Nanobody mutants against actinodefensin-associated protein B

The target was actinodefensin-associated protein B, or possibly one domain of it. Its site combined a largely hydrophobic surface of β-strands with neighboring helices that carried several charged side chains.

Target sequence: MTAPARNPSGRFVLGPRVRLTWLPFGGAVLLNEKTLALAECVEEDAAVMGRLLAGERPDPGDPDVRRVVRDLLTSQWLVVTDEAK

Starting nanobody sequence: EVQLLESGGGEVQPGGSLRLSCAASGFTVSSNIMSWYRQAPGKQREWVSIILRNGTIMYAESVKGRFTISRDNAKNTLYLQMSSLRAEDTAVYYCARIIAISLRPTNPETKFYWGQGTLVTVKP

Structure prediction before any mutation:
């Protein structure tokens, strides 16, 4: 289900059939077109997600970043893949 | 009690247009995430379009440029304007109110309130 011990060597990308839209005043919405699940991200979490998708490595010393990474990966809103290959 | 009542389905020729309506009661359309889904015979229900509380709109790629979602807050009604209809658009169309999962985990449950659906048939 979830990735084994988190390894920052890959890239974060949207999960399969996941659509993302950014909200005008902060935040984001994620939609899984297959399962129909819908998730709202508050501004702070959406900012973390945006940096991950842009290729920044997550700061392991920040508990809010760790929580956001965990939550996004556990439900497969994001997945980690080999970007250089 | 939350209720959604769809109307406006029917038969059309390819290239034709229809407007679907979804009258809502028990909640305010503009304060909720509202969406259209469709289900063709023998297929899984698929997402068509969504309008968020702040008015942000998304479309499935298969309908982008042909379908327009909108809402009329005075009538508490959601609409789907369909144009350039194709045989593959034949389906039962459902209106839905969605309660989204929050990534802040206080009560993270997606809940759908579905209408009963309205049939759209595009003749071959």
């Amino acid at each position: 289900m979830t990735a084994p011990a988190r390894n920052p060597s890959g890239r974060f990308v949207l999960g399969p059939r996941v659509r993302l839209t950014w909200l005008p005043f902060g935040g984001a919405v994620l939609l899984n077109e297959k399962t129909l699940a819908l998730a709202e991200c508050v501004e702070e979490d959406a900012a973390v997600m945006g940096r991950l998708l842009a290729g920044e490595r997550p700061d392991p010393g920040d508990p809010d970043v760790r929580r956001v990474v965990r939550d996004l990966l556990t439900s497969q809103w994001l997945v980690v893949t080999d970007e250089a290959k | 009690e939350v209720q959604l009542l769809e109307s406006g389905g029917g038969e059309v020729q390819p290239g034709g247009s229809l407007r679907l309506s979804c009258a809502a009661s028990g909640f305010t359309v503009s304060s909720n995430i509202m969406s259209w889904y469709r289900q063709a015979p023998g297929k899984q229900r698929e997402w068509v379009s969504i309008i968020l509380r702040n008015g942000t709109i998304m479309y499935a790629e298969s309908v982008k440029g042909r379908f327009t979602i909108s809402r009329d807050n005075a009538k508490n009604t959601l609409y789907l304007q369909m144009s350039s209809l194709r045989a593959e658009d034949t389906a039962v169309y459902y209106c839905a109110r969605i309660i989204a999962i929050s990534l802040r985990p206080t009560n993270p449950e997606t809940k759908f309130y579905w209408g009963q659906g309205t049939l759209v048939t595009v003749k071959p």

Residues are numbered sequentially along each chain, not by an antibody scheme. All structures and effects on binding were computed rather than measured, and are best read as plausible estimates.

In the starting model, the binder's CDR3 ran alongside a target strand, with Ile101 and Leu103 making backbone hydrogen bonds to the stretch from Leu38 to Glu40. Binder Ile33, Ile50, Ile98 and Ala100 gathered around target Leu38, while CDR2 and the framework reached toward target Arg19. This design was the initial running best.

The first mutant put isoleucine in place of Thr110, a CDR3 residue that only grazed target Ala37 and Leu38. It was predicted to bind far worse, and no reliable pose emerged. Such light contact hardly explained the loss, although isoleucine both adds bulk and removes a hydroxyl, and either might have mattered beside the strand.

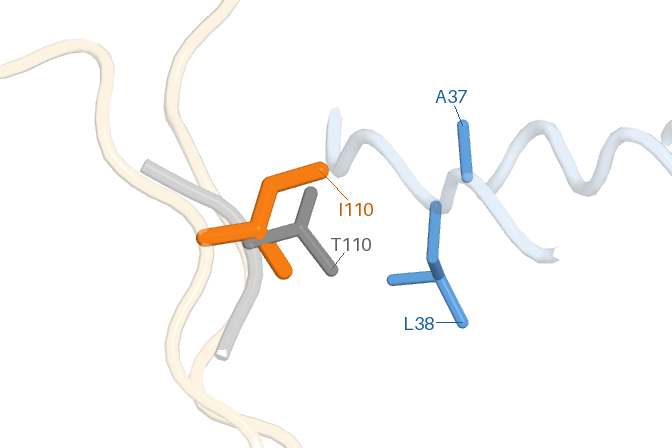
Isoleucine in place of binder Thr110 near target Ala37 and Leu38, with the old side chain gray, the new one orange and target residues blue. Each close-up shows one of several predicted models, with close polar atoms joined by dashes; the text counts only contacts that most of the models share.

In CDR2, tryptophan was tried in place of Thr56, which lay at the fringe of target Thr21, Leu23 and Pro24. The mutation was computed to be unfavorable. The complex could not be modelled with confidence, but the large indole may have found too little room there.

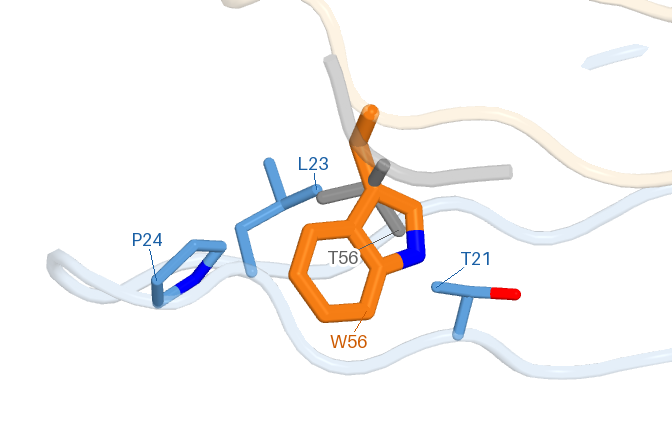
Tryptophan in place of binder Thr56, with target Thr21, Leu23 and Pro24.

Nearby, aspartate went in place of Met58, which rested against target Arg19 and Thr21. This was predicted to weaken binding, and the pose became uncertain. An acid might have paired with Arg19, but in this background any such attraction apparently did not make up for the methionine's packing.

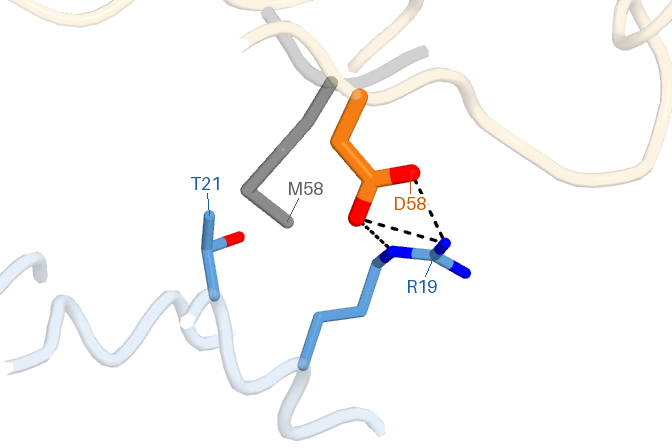
Aspartate in place of binder Met58, with target Arg19 and Thr21.

The next mutant carried lysine in place of Ile33, the CDR1 residue lying against target Leu38. It was predicted to bind worse and gave no dependable structure. The likely cost was bringing a charge into a hydrophobic cluster, where it would be poorly solvated.

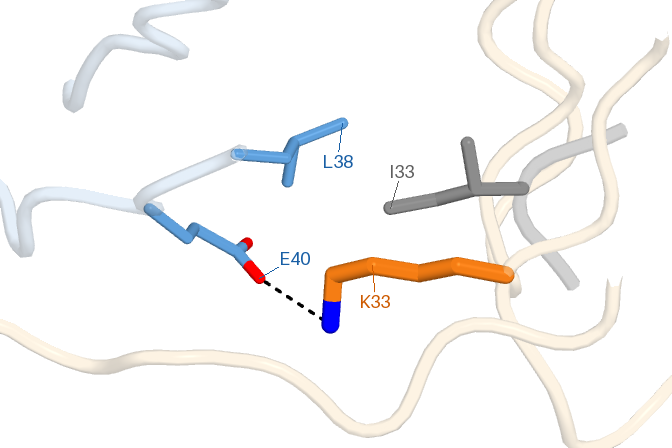
Lysine in place of binder Ile33, with target Leu38 and Glu40.

Two CDR3 mutations then came together, threonine in place of Leu103 and glycine in place of Arg104. The leucine had paired its backbone with target Glu40 and touched Cys41; the arginine had lain against target Val42 and Arg67 and formed a salt bridge with Asp45. The pair was predicted to be harmful, with no trustworthy pose. Lost packing, lost charge pairing or a looser loop could each have contributed.

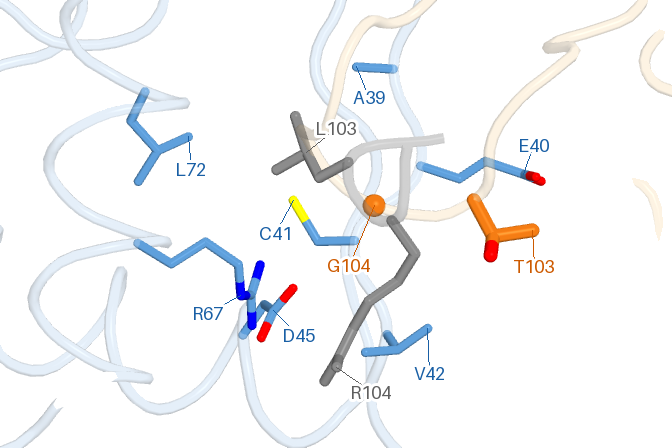
Threonine and glycine in place of binder Leu103 and Arg104, laid onto the earlier pose, with target residues including Glu40, Cys41 and Asp45.

Arginine was then put in place of Ala100, whose methyl group sat against target Leu38 and Glu40. The change was computed to be unfavorable and left the binder's placement unclear. Although Glu40 offered an opposite charge, a long side chain probably fitted poorly where CDR3 approached the strand so closely.

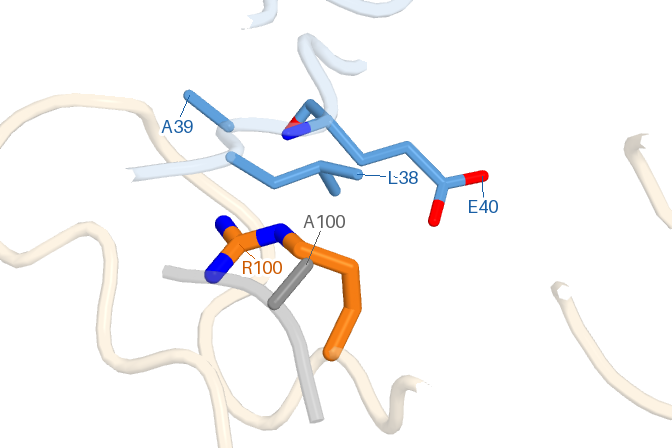
Arginine in place of binder Ala100, with target Leu38, Ala39 and Glu40.

Toward the end of CDR3, tyrosine went in place of Phe112, which leaned on target Leu36. This was predicted to be harmless but no improvement, and it was not kept. The ring still met Leu36, and the new hydroxyl hydrogen-bonded to that residue's backbone, perhaps gaining only about what it lost in leaving water.

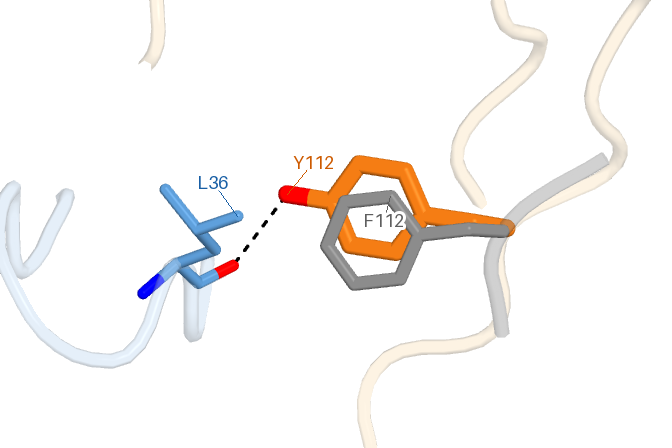
Tyrosine in place of binder Phe112, with target Leu36.

Another mutant combined phenylalanine in place of Ala100, beside target Leu38 and Glu40, with tyrosine in place of Arg104, the partner of target Asp45. It was predicted to weaken binding greatly, and no convincing complex formed. Crowding at position 100 would agree with the earlier arginine result, but the lost salt bridge could also have been responsible.

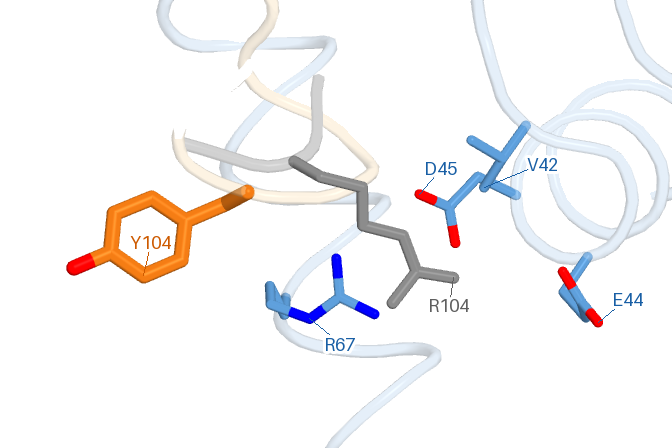
Tyrosine in place of binder Arg104, with target Val42, Glu44, Asp45 and Arg67.

Glycine was next tried in place of Pro108, a CDR3 residue with no lasting contact with the target. The mutant was predicted to bind better and became the running best. The glycine made no steady contact either, but binder Ala100 now also met target Ala39. Removing the proline's backbone restraint may have let the loop settle more comfortably along the strand.

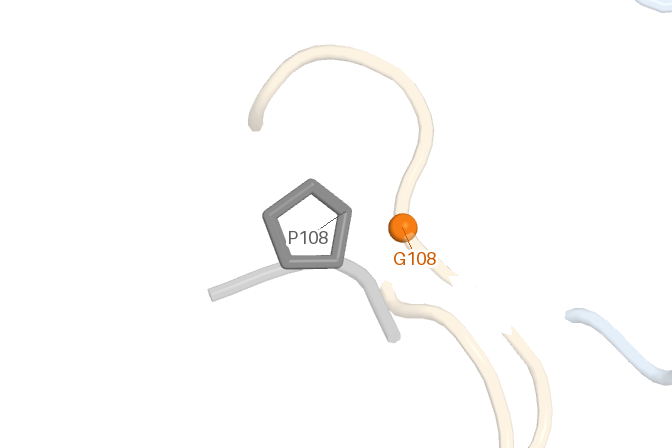
Glycine in place of binder Pro108, with no target residue close enough to draw.

On that background, aspartate went in place of Asn54, a CDR2 residue that brushed target Leu23 and Pro24. The mutation was predicted to strengthen binding and was carried forward. Its own contacts stayed marginal. Elsewhere, binder Met58 shifted from target Arg19 to Leu31, binder Leu103 reached target Leu72, and both Ala100 and Leu103 let go of target Ala39. These rearrangements did not clearly explain the gain.

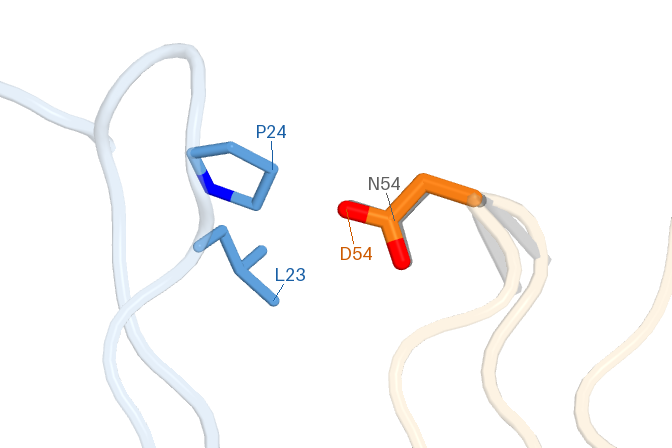
Aspartate in place of binder Asn54, with target Leu23 and Pro24.

The following mutant had asparagine in place of Arg104 and valine in place of Thr110. In the running best, the arginine still paired with target Asp45, and the threonine now hydrogen-bonded to the backbone of target Leu38. Together the mutations were computed to be strongly unfavorable, leaving no reliable pose. Both polar interactions were presumably lost, though their shares could not be separated.

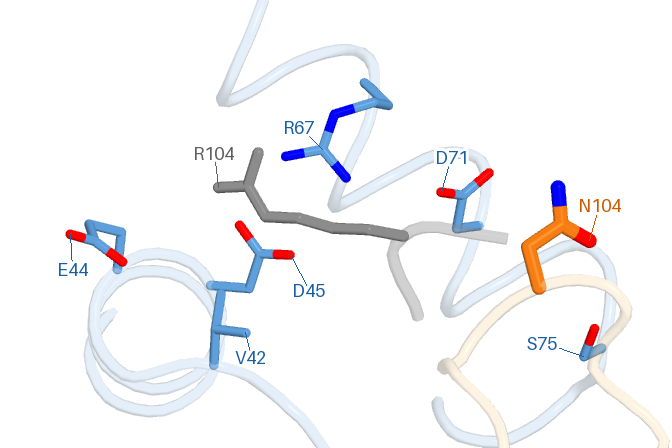
Asparagine in place of binder Arg104, laid onto the earlier pose, with target residues including Asp45, Arg67 and Asp71.

Glycine in place of Thr110 was then combined with tyrosine in place of Phe112, changing the residues that met target Leu38 and Leu36, respectively. This mutant was predicted to bind much worse and could not be placed with confidence. Since the tyrosine alone had been tolerated in the starting design, suspicion fell on the loss of the threonine.

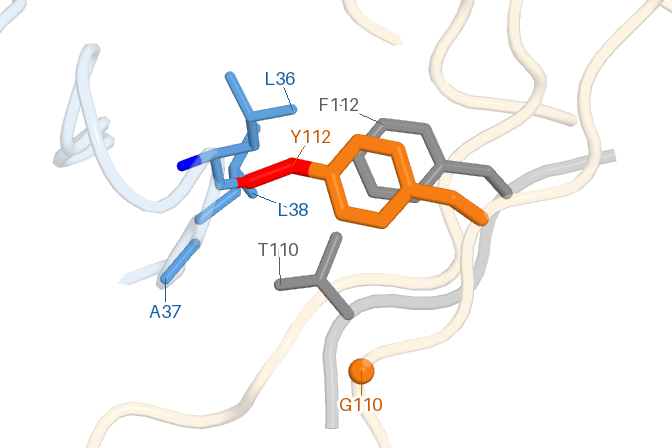
Glycine and tyrosine in place of binder Thr110 and Phe112, with target Leu36, Ala37 and Leu38.

Valine in place of Thr110 was also tried alone, at the hydrogen bond to the backbone of target Leu38. It was predicted to be very harmful, again without a dependable pose. Valine has nearly the shape of threonine but carries a methyl where the hydroxyl was, so the hydroxyl was probably what counted. Isoleucine and glycine lacked it too.

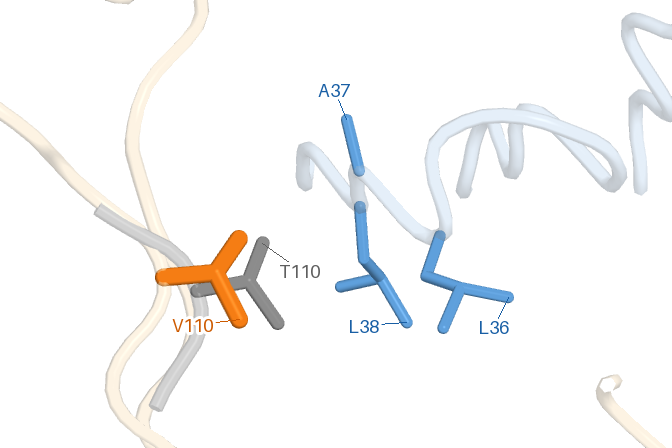
Valine in place of binder Thr110, with target Leu36, Ala37 and Leu38.

At the base of CDR3, valine went in place of Ile98, which pressed against target Leu38. The mutation was computed to be favorable and joined the running best. Valine kept that contact, while binder Ile50 moved from target Leu31 back to Leu38 and binder Met58 also left Leu31. Trimming one carbon may have allowed the cluster to close more neatly around Leu38.

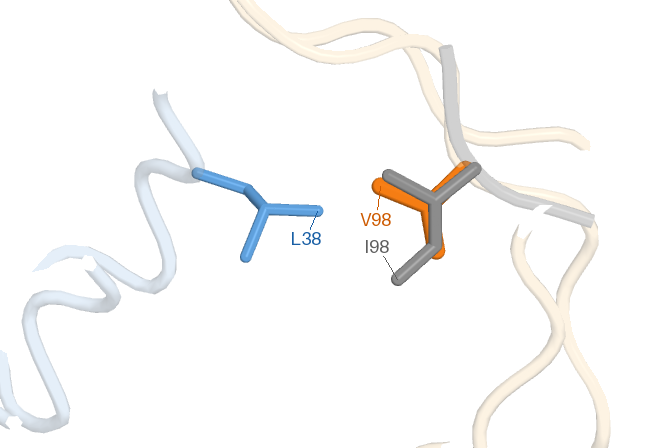
Valine in place of binder Ile98, with target Leu38.

Glutamine was put in place of Asn107, a CDR3 residue that did not consistently reach the target. Predicted binding was essentially unchanged, so the asparagine stayed. Binder Leu103 regained target Ala39, but the glutamine found no partner, as seemed reasonable for a similar amide away from the interface.

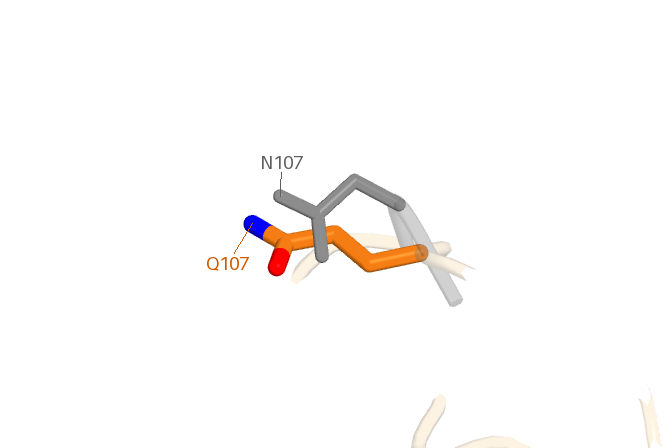
Glutamine in place of binder Asn107, with no target residue near enough to show.

Back in CDR2, threonine went in place of Arg53, which formed a salt bridge with target Glu40. The change was computed to be neutral and was not adopted. Threonine made no stable contact, suggesting that the bridge had been worth little, as is common when water competes for both charges.

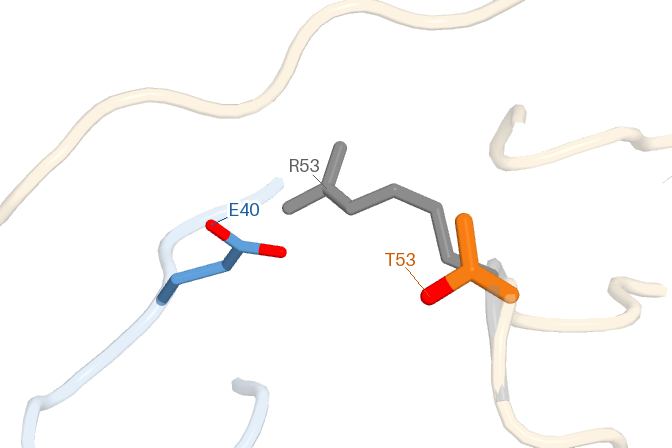
Threonine in place of binder Arg53, with target Glu40.

Serine was tried in place of Thr106, a CDR3 residue then resting on Asp71 in a target helix. The mutant was predicted to bind about as well, and the running best stood. Serine only skimmed Asp71, so the packing supplied by the threonine's methyl group seemed dispensable.

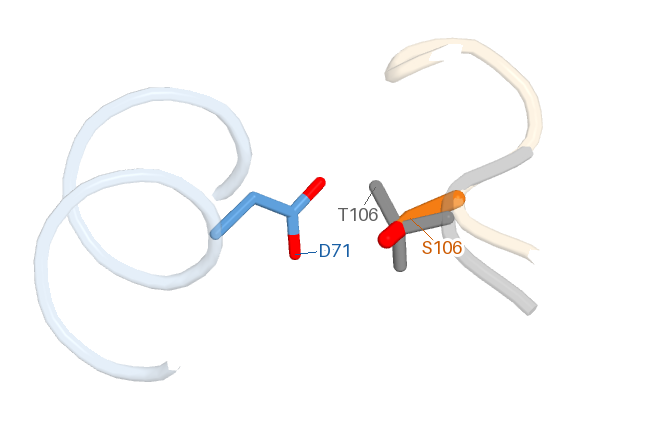
Serine in place of binder Thr106, with target Asp71.

Tyrosine in place of Leu103 came together with aspartate in place of Pro105. The leucine had paired with the backbone of target Glu40 and touched Cys41 and Leu72, whereas the proline had no steady partner. The combination was predicted to be helpful, and both mutations were kept. Tyrosine preserved the leucine's contacts, extended to target Asp45 and Asp71, and hydrogen-bonded to Asp45. Binder Arg104 gained a salt bridge with target Asp71, while Asp105 made no lasting contact. A ring with a polar tip plausibly suited this partly hydrophobic, partly acidic spot, but replacing the proline could also have helped by reshaping the loop.

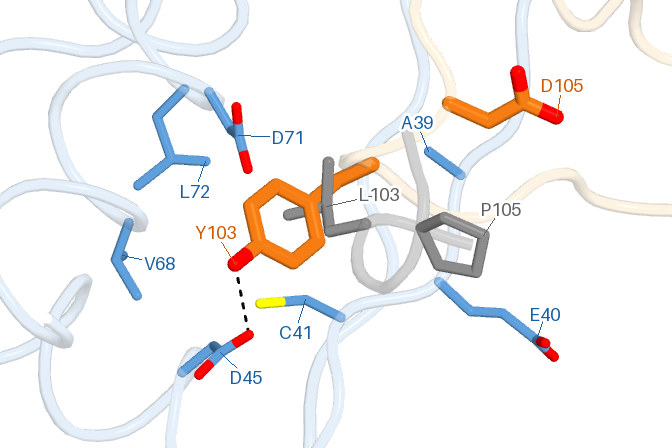
Tyrosine and aspartate in place of binder Leu103 and Pro105, with target residues including Glu40, Cys41, Asp45, Asp71 and Leu72.

Aspartate in place of Met58 then came up again, with the methionine now lying against target Thr21 alone. This time it was predicted to be harmless, though no better, and methionine was retained. The aspartate formed a salt bridge with target Arg19, which may have offset the lost packing. The same mutation had been computed to be unfavorable in the starting design, perhaps because methionine did more there, or because that interface had less to spare.

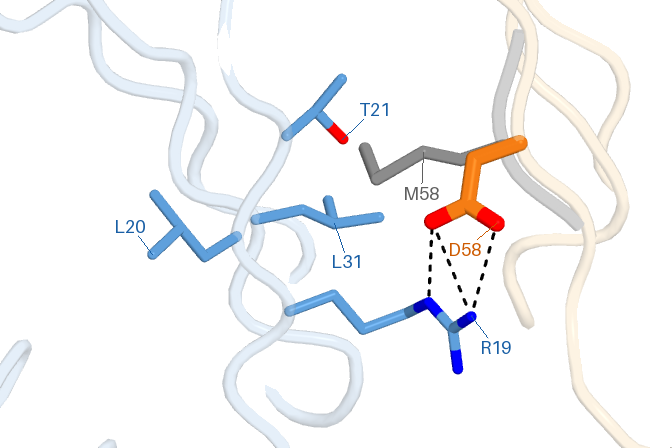
Aspartate in place of binder Met58, with target Arg19, Leu20, Thr21 and Leu31.

The best design overall carried aspartate in place of Asn54, valine in place of Ile98, tyrosine in place of Leu103, aspartate in place of Pro105 and glycine in place of Pro108. It was predicted to bind far better than the start, and its interface was modelled with confidence.

Final nanobody sequence: EVQLLESGGGEVQPGGSLRLSCAASGFTVSSNIMSWYRQAPGKQREWVSIILRDGTIMYAESVKGRFTISRDNAKNTLYLQMSSLRAEDTAVYYCARVIAISYRDTNGETKFYWGQGTLVTVKP

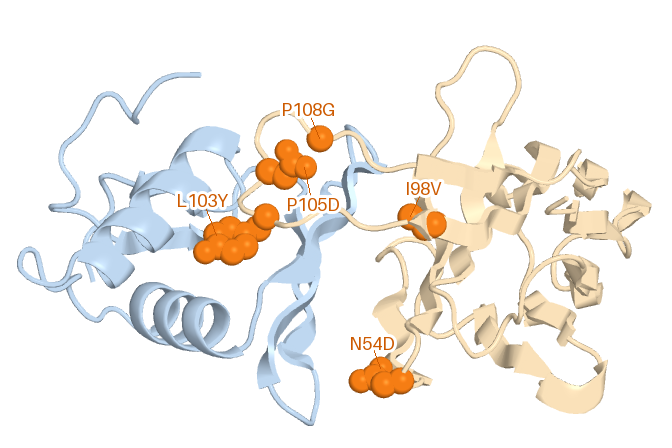
The whole final complex, with the target pale blue, the binder pale orange and the side chains that differ from the start as orange spheres.

Taken together, the predictions favored a binder that paired the backbone of positions 101 and 103 with the target strand from Leu38 to Glu40, and surrounded target Leu38 with compact hydrophobic side chains: Ile33, Ile50, Val98 and Ala100. The clearest preference was for threonine at binder position 110, probably for its hydrogen bond to the same strand. Either phenylalanine or tyrosine at 112 served to cover target Leu36. Toward the helices, the favored design offered Tyr103 and Arg104 to target Asp45 and Asp71, although neither binder position was ever changed alone and the tyrosine arrived with Asp105. Glycine at 108 and aspartate at 54 were also preferred, despite little or no direct contact.

The predictions were largely indifferent to the substitutions tried at binder positions 53, 106 and 107, and accepted aspartate at 58 only in the improved background. They argued against lysine at 33, tryptophan at 56, a large side chain at 100, the combinations that removed Arg104 and, above all, giving up the hydroxyl of Thr110.